# Shaping a Minibinder Against a GAF Domain

A tryptophan, with its broad, flat indole ring, sits in a helix of our target, a GAF domain-containing protein from Hyphomicrobiales. What does such a protein ask of a 63-residue minibinder? Every structure here is a computed model, and every outcome a prediction rather than a measurement.

Target sequence: MSEMSPHTAPVAQDPELVARIEAILNTLLDATGASRGTFRADDPARGWQADTPCAEVLRHDAPTMMNDASVNHRAAATIQWIIRTGEILKQEDLTKVEADPPWQLIQIFKAKSQMVGPVYKGDWVYGWVSAHDVTGPRPWTDADETAMKQAMAEVGALVL

Starting binder: MLDEYDFLVSFIYDGIAYFVMEKDGEYYLFYTPDVAGSNEDSVRVAALTDEEAEELVEAHAQQ

This is the structural model for those sequences.
């Protein structure tokens, strides 16, 4: 006879899924030359809260945001603008913008410019993909936007 | 200016955001006493020992 104890595990992280998202973010950074790619979403079943990245890739010695929980990103003016418009946000210089990013993005995480694209579940902004440049202000070209649209589509196909 | 420091971890305690930062091998706790998301002009700092920084990073890292 054998004894088997029931055993409840917490919600498991999915490292294979995260690695696939990281690969998409790497392609986005290769195409744009940006410094940091992130994906954020609110999904309790996956253990995701958008206040911390679900996945992140770094270049240019950019500081990680993975250990930050200080910003309610969905409430930020930038994300609210995306929710209202449905458009990809492109901010060439974060000191000269109409929708202010969180101060931590600039002062702690050293972003100088960013491009942010929504990932939809139906009409709901489930999450978003971000590209940050920490080396300086820069334009986000049509080719950069095309790379972001591809990343948004591929992440959506993986997680939805 | 926070741009001279490297970020390690943040956490929220009693409505205040705290940031463990590093510069030149030394560790610091930065925080804003009144409002999360305040500008850096109201940021306060306290020095941390290596042991205190390690404990805070271990407790709050989301790796």
């Amino acid at each position: 006879m054998s004894e088997m104890s029931p055993h409840t595990a917490p919600v498991a992280q999915d490292p294979e899924l995260v690695a696939r998202i990281e690969a998409i973010l790497n392609t986005l950074l290769d195409a744009t030359g940006a410094s940091r790619g992130t994906f954020r979403a609110d999904d309790p079943a996956r253990g995701w809260q958008a206040d911390t990245p679900c996945a992140e890739v770094l270049r240019h010695d950019a500081p990680t945001m993975m250990n930050d929980a200080s910003v309610n990103h969905r409430a930020a003016a930038t994300i609210q603008w995306i929710i209202r418009t449905g458009e990809i946000l492109k901010q060439e210089d974060l000191t000269k913008v109409e929708a202010d990013p969180p101060w931590q993005l600039i002062q702690i995480f050293k972003a100088k410019s960013q491009m942010v694209g929504p990932v939809y579940k139906g009409d709901w902004v489930y999450g978003w993909v971000s590209a940050h440049d920490v080396t300086g202000p820069r334009p986000w070209t049509d080719a950069d936007e095309t790379a972001m649209k591809q990343a948004m589509a591929e992440v959506g196909a993986l997680v939805l | 200016m926070l741009d001279e420091y490297d970020f390690l971890v943040s956490f929220i305690y009693d409505g205040i955001a705290y940031f463990v930062m590093e510069k030149d091998g030394e560790y610091y706790l930065f925080y804003t006493p009144d409002v999360a998301g305040s500008n850096e002009d109201s940021v306060r700092v306290a020095a941390l020992t290596d042991e205190e920084a390690e404990e805070l990073v271990e407790a709050h890292a989301q790796q």

Each round mutates the current lead, the best binder so far. We begin with a design that the model cannot place reliably on the target.

## Round 1

What happens if we change loop tyrosine 5 to glutamate and, in the first strand, phenylalanine 7 to methionine and valine 9 to threonine? The calculation disfavors the trio. With no dependable placement before or after, contacts cannot tell us why.

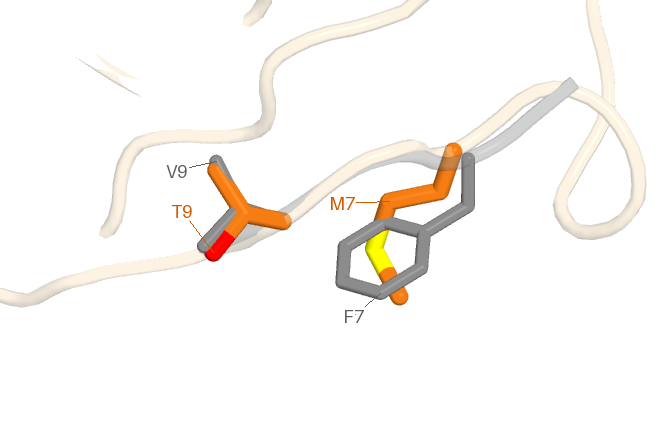
Phenylalanine 7 to methionine and valine 9 to threonine, with the old binder overlaid on the new pose: old side chains are gray, new ones orange, and target residues (none near enough here) blue. Here and below, any dashes link polar atoms that lie close in one sampled model; the text counts only contacts that most of the models share.

## Round 2

How about valine 9 to serine and serine 10 to histidine, neighbors on that strand? This is a poorer predicted binder than the start, and its position remains uncertain.

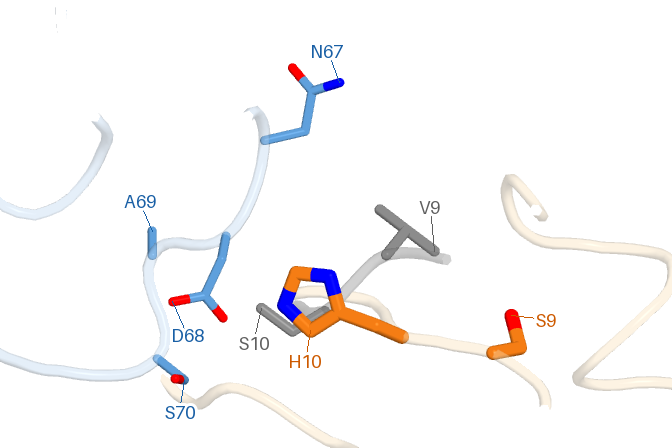
Valine 9 to serine and serine 10 to histidine, beside target Asn67 through Ser70.

## Round 3

What does added bulk do, with serine 10 to tyrosine and loop glycine 37 to isoleucine? The pair is inferior by the score, again with no trustworthy interface to interpret.

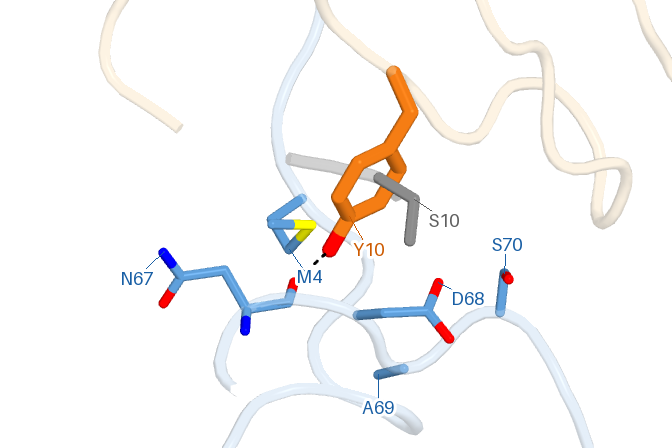
Serine 10 to tyrosine, near target Met4 and Asn67 through Ser70.

## Round 4

Suppose we change valine 35 to proline and glutamine 62 to arginine, both in loops: what follows? The calculation strongly favors this design, which becomes the current lead.

A definite interface appears. Pro35 hydrogen-bonds through its backbone to target Trp103 and Gln104. Arg62 rests against target Thr52 and Met66, hydrogen-bonds to the backbone of target Pro53, and uses its own backbone to bond with target Asn67. Proline may stiffen its loop while arginine supplies reach, but we cannot separate their contributions.

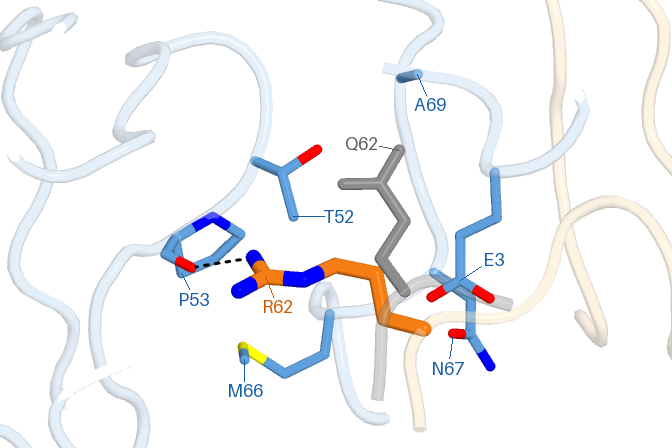
Glutamine 62 to arginine, among target Thr52, Pro53, Met66 and Asn67.

## Round 5

Phe11, in the first strand, has no consistent partner, while loop residue Glu40 touches and hydrogen-bonds to target Gln107. What would you expect from phenylalanine 11 to tyrosine with glutamate 40 to valine? By the model, binding is far less likely. The placement becomes uncertain, perhaps because valine cannot replace glutamate's hydrogen bond.

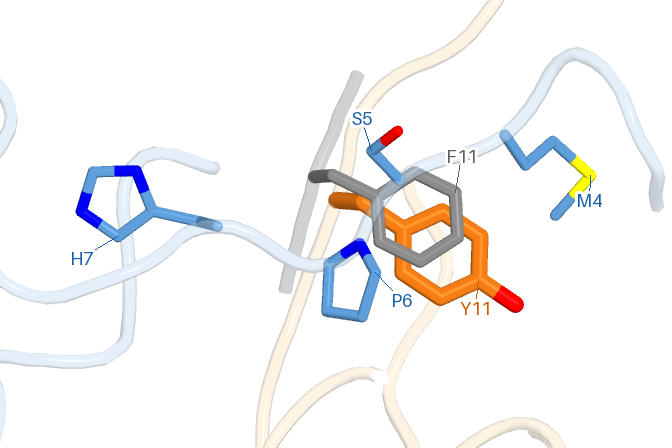
Phenylalanine 11 to tyrosine, near target Met4 through His7.

## Round 6

Take phenylalanine 11 to tyrosine and glutamate 40 to valine again, adding phenylalanine 19 to leucine. In the second strand, Phe19 lies against target Ser70, Trp103, Gln104 and Ile108. Does the answer change? It does: this is a better predicted binder than the current lead, and all three mutations carry forward.

Leu19 keeps target Ser70 and Trp103, Val40 joins it on that tryptophan, and Tyr11 grazes target Ala69. The binder shifts, bringing Ser10 and Ala17 against target Ser70, while Pro35 trades its earlier hydrogen bonds for a backbone pairing with target Asn72. Only Leu19 distinguishes this design from round 5, so it accounts for the rescue, plausibly because a smaller side chain lets the binder settle differently.

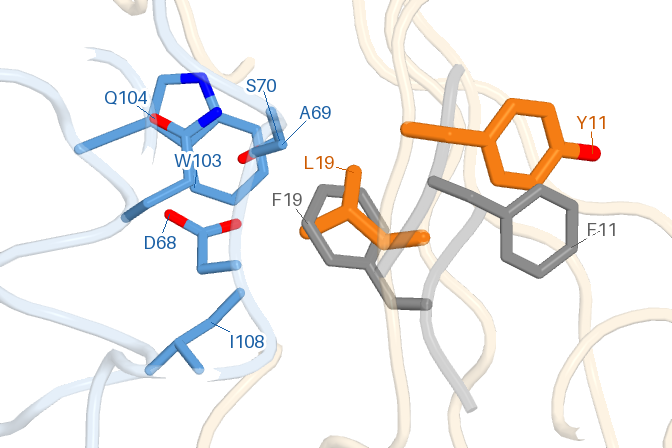
Phenylalanine 19 to leucine and phenylalanine 11 to tyrosine, with target Ala69, Ser70, Trp103 and Ile108.

## Round 7

Lys23, in the second strand, makes no lasting contact, whereas Arg62 meets target Thr52, Met66 and Asn67. How do lysine 23 to arginine and arginine 62 to glutamine fare? They are computed to be unfavorable. Neither new residue holds the target, and Val9 leaves target Asn67. Losing Arg62's contacts seems the likelier cause.

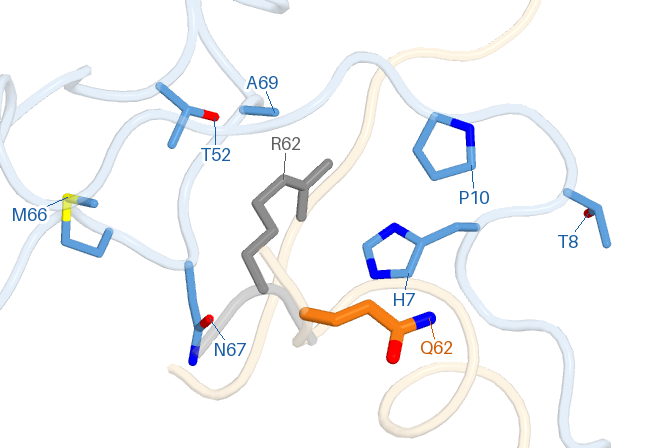
Arginine 62 to glutamine, with target Thr52, Met66 and Asn67.

## Round 8

Loop residue Asp3 brushes target Gln107 and Lys110, and Pro35 pairs with the backbone of target Asn72. What comes of aspartate 3 to tryptophan and proline 35 to glutamine? We get a much poorer predicted binder, with no reliable placement. A loosened loop could be responsible, but so could the bulky new tryptophan.

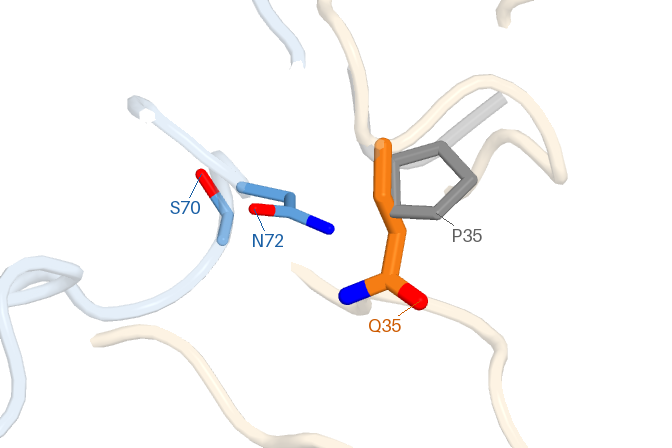
Proline 35 to glutamine, beside target Ser70 and Asn72.

## Round 9

Among the binder's loops, Gly37 bonds backbone to backbone with target Trp103, Val43 leans on that same residue, and Ala61 skims target Asn67. What about glycine 37 to asparagine, valine 43 to tryptophan and alanine 61 to valine? The calculation strongly disfavors them. No clear complex emerges; crowding around target Trp103 is one possible reason.

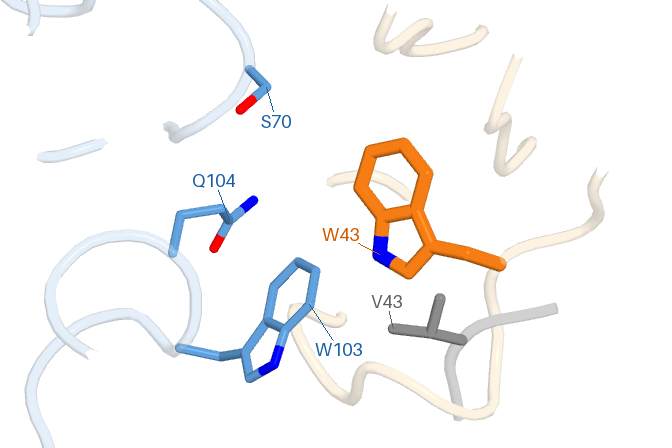
Valine 43 to tryptophan, near target Ser70, Trp103 and Gln104.

## Round 10

Leu8, in the first strand, only just reaches target Asn67. What if we combine leucine 8 to phenylalanine with glycine 37 to serine, at the backbone link to target Trp103? The result is far inferior by the score.

Ser37 preserves that link, and Phe8's backbone bonds to target Asn67. Yet the binder moves and, despite gains elsewhere, Arg62 loses its packing against target Thr52 and Met66 and its bond to target Asn67. Glycine may permit a loop shape that larger residues resist, though neither replacement is tested alone.

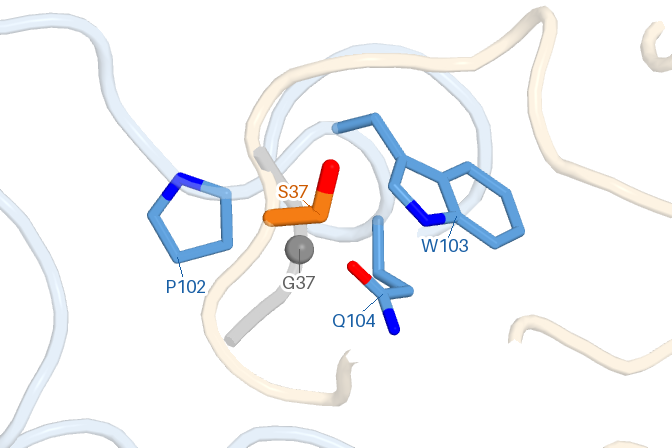
Glycine 37 to serine, beside target Pro102, Trp103 and Gln104.

## Round 11

Val9 and Arg62 both touch target Asn67, with the arginine also covering target Thr52 and Met66. Where do valine 9 to glutamine and arginine 62 to tyrosine take us? Binding becomes much less likely, by the model. Gln9 scarcely reaches target Asn67, Tyr62 merely brushes target His7, and Ser10 loses its backbone pairing with target Asn67. This side of the interface appears to loosen.

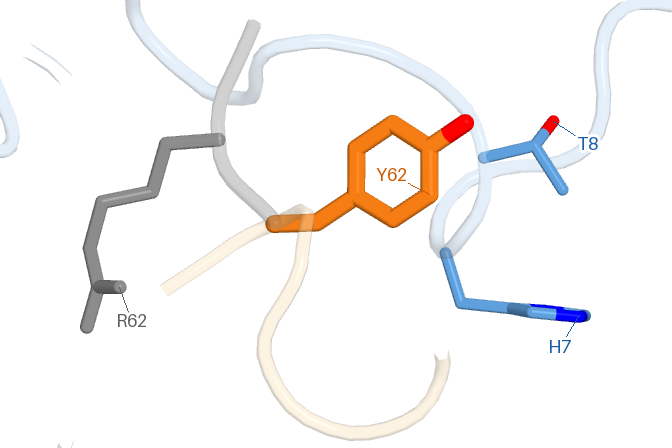
Arginine 62 to tyrosine, near target His7 and Thr8, with the old binder overlaid on the new pose.

## Round 12

Ile12, in the first strand, lies against target Ser70 and Val71, and Ala17, in the second, touches that same serine. How does the site take isoleucine 12 to arginine and alanine 17 to serine? The pair is computed to be favorable, and both enter the current lead.

Arg12 retains the old packing, extends it to target Asn72, and forms a salt bridge with target Asp51. Ser17 adds a hydrogen bond to the backbone of target Ser70, while Asp3 gains a salt bridge with target Lys110. The benefit probably comes from adding polar partners without sacrificing packing.

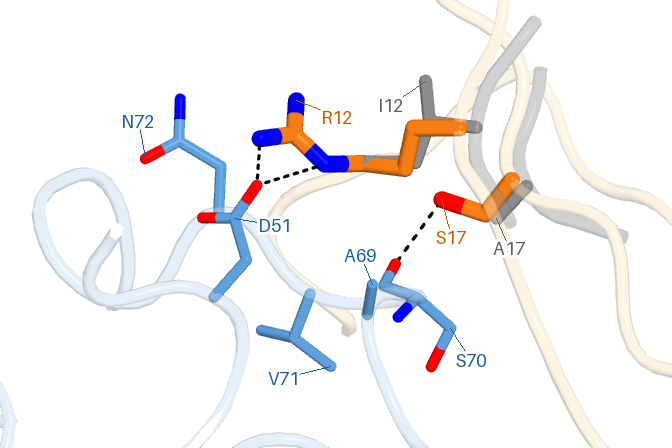
Isoleucine 12 to arginine and alanine 17 to serine, with target Asp51, Ser70, Val71 and Asn72.

## Round 13

Met21, in the second strand, contacts target Ile108; Thr32, in the third, has no regular partner. What is your guess for methionine 21 to tyrosine with threonine 32 to aspartate? The calculation heavily disfavors it, and the binder's position becomes unclear. A rigid ring may fit against isoleucine less easily than flexible methionine, though the new charge could also matter.

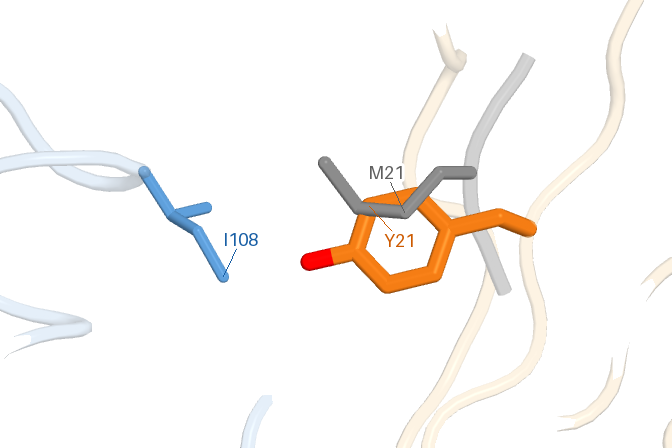
Methionine 21 to tyrosine, beside target Ile108.

## Round 14

Tyr11 lightly touches target Ala69 and Ser70, and Arg62 now hydrogen-bonds to target Thr52 as well as packing there. What happens with tyrosine 11 to alanine and arginine 62 to valine? The design is inferior by the score. Val62 meets target His7, Met66 and Asn67, and new backbone bonds appear elsewhere, but these may not make up for losing target Thr52.

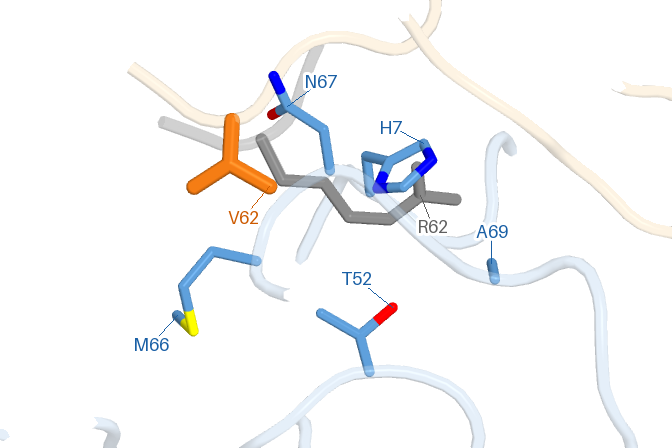
Arginine 62 to valine, among target His7, Thr52, Met66 and Asn67.

## Round 15

With Val9 against target Asn67 and Tyr11 at the interface's fringe, what do valine 9 to phenylalanine and tyrosine 11 to phenylalanine do? Predicted binding is essentially unchanged, so the current lead stays. Both rings make only glancing contact, and a shift separates Met21 from target Ile108 and Arg62 from target Thr52. The contacts do not explain why this costs so little.

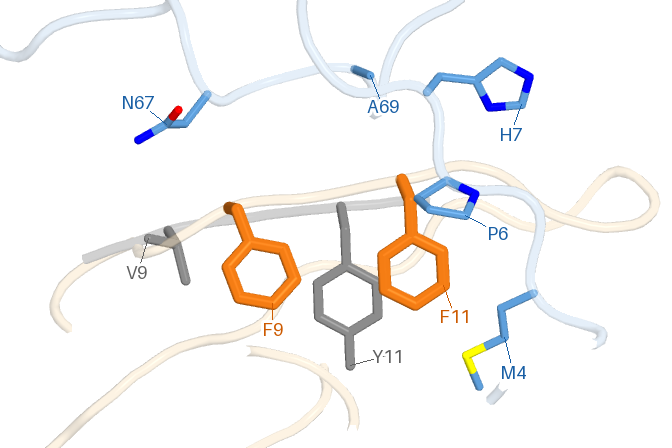
Valine 9 and tyrosine 11 to phenylalanine, near target His7, Asn67 and Ala69.

## Round 16

Phe7 nestles among target Asn67, Asp68, Ile108 and Phe109; Val9 touches target Asn67; Leu19 meets target Ser70 and Trp103. How do phenylalanine 7 to isoleucine, valine 9 to isoleucine and leucine 19 to arginine turn out? They give a far poorer predicted binder that cannot be placed with confidence. Removing a well-surrounded ring and putting charge into a largely nonpolar patch are both plausible causes.

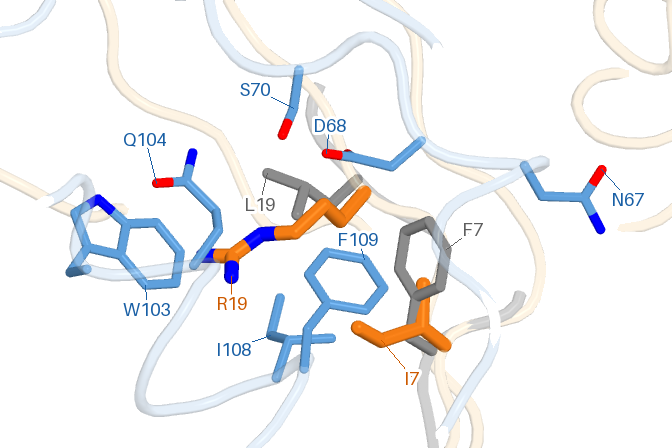
Phenylalanine 7 to isoleucine and leucine 19 to arginine, overlaid on the earlier pose near target Trp103, Ile108 and Phe109.

## Round 17

Neither Val57 nor His60, in the binder's helix, consistently touches the target. Do valine 57 to threonine and histidine 60 to phenylalanine matter? Yes: they are computed to be highly unfavorable.

The new residues also stay off the target. However, Val9's packing and Ser10's backbone pairing with target Asn67 give way to a bond from Leu8's backbone, and Arg12 leaves target Ser70. The helix may indirectly position the first strand.

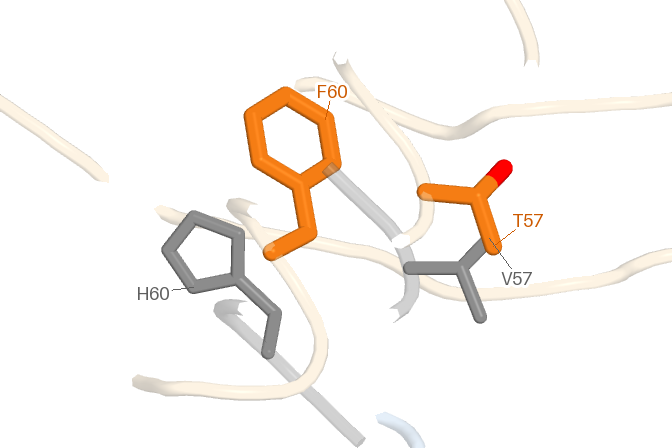
Valine 57 to threonine and histidine 60 to phenylalanine, with no target residue close enough to show.

## Round 18

Tyr13, in the first strand, lacks a steady partner, as do Thr32 and His60. What of tyrosine 13 to glutamate, threonine 32 to aspartate and histidine 60 to phenylalanine? By the model, this variant is far less likely to bind.

Asp32 gains a hydrogen bond to target Trp103, but Arg62 loses its bond to target Thr52, and Val9 and Ser10 again lose their hold on target Asn67. That repetition casts suspicion on Phe60 without isolating it.

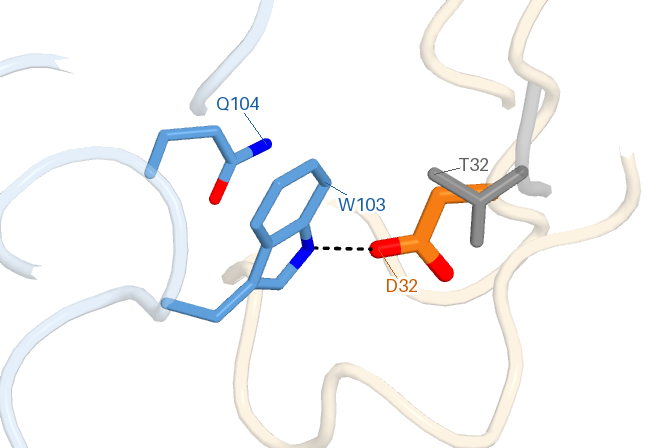
Threonine 32 to aspartate, beside target Trp103 and Gln104.

## What the target wants

The best design comes from round 12 and includes the mutations of rounds 4 and 6. It is a far better predicted binder than the start, with a confidently modeled interface.

Final binder: MLDEYDFLVSYRYDGISYLVMEKDGEYYLFYTPDPAGSNVDSVRVAALTDEEAEELVEAHARQ

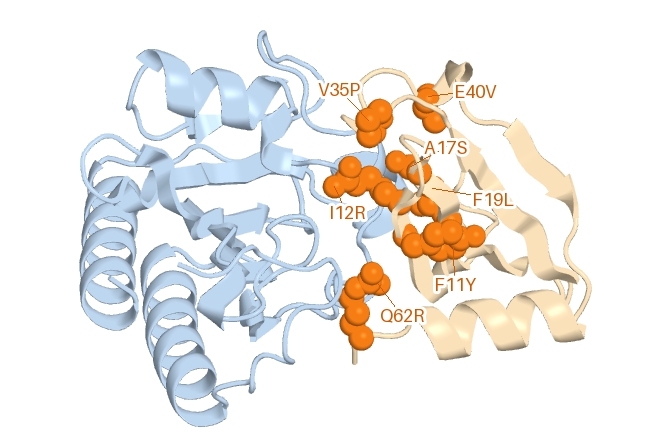
The final complex, with the target pale blue, the binder pale orange, and side chains that differ from the start as orange spheres.

Around target Trp103, the predictions favor moderately sized nonpolar side chains: the binder's Leu2, Leu19, Val40 and Val43, with the clearest evidence for Leu19. Phe7 and Met21 extend that cover to target Ile108, while Pro35 and Gly37 supply backbone bonds to target Asn72 and Trp103.

Along target Asn67 through Ser70, they favor small hydrogen-bonding residues, Ser10 and Ser17. Charged residues suit positions with a partner in reach: Arg12 for target Asp51, Asp3 for target Lys110, and Arg62 for target Thr52.

The predictions argue against enlarging Gly37 or Val43, replacing Pro35 or Arg62, putting charge at binder positions 19 or 32, and placing phenylalanine at 60, although each warning rests on combined mutations. Above all, they favor preserving the existing network, since a new hydrogen bond often fails to compensate for contacts lost elsewhere.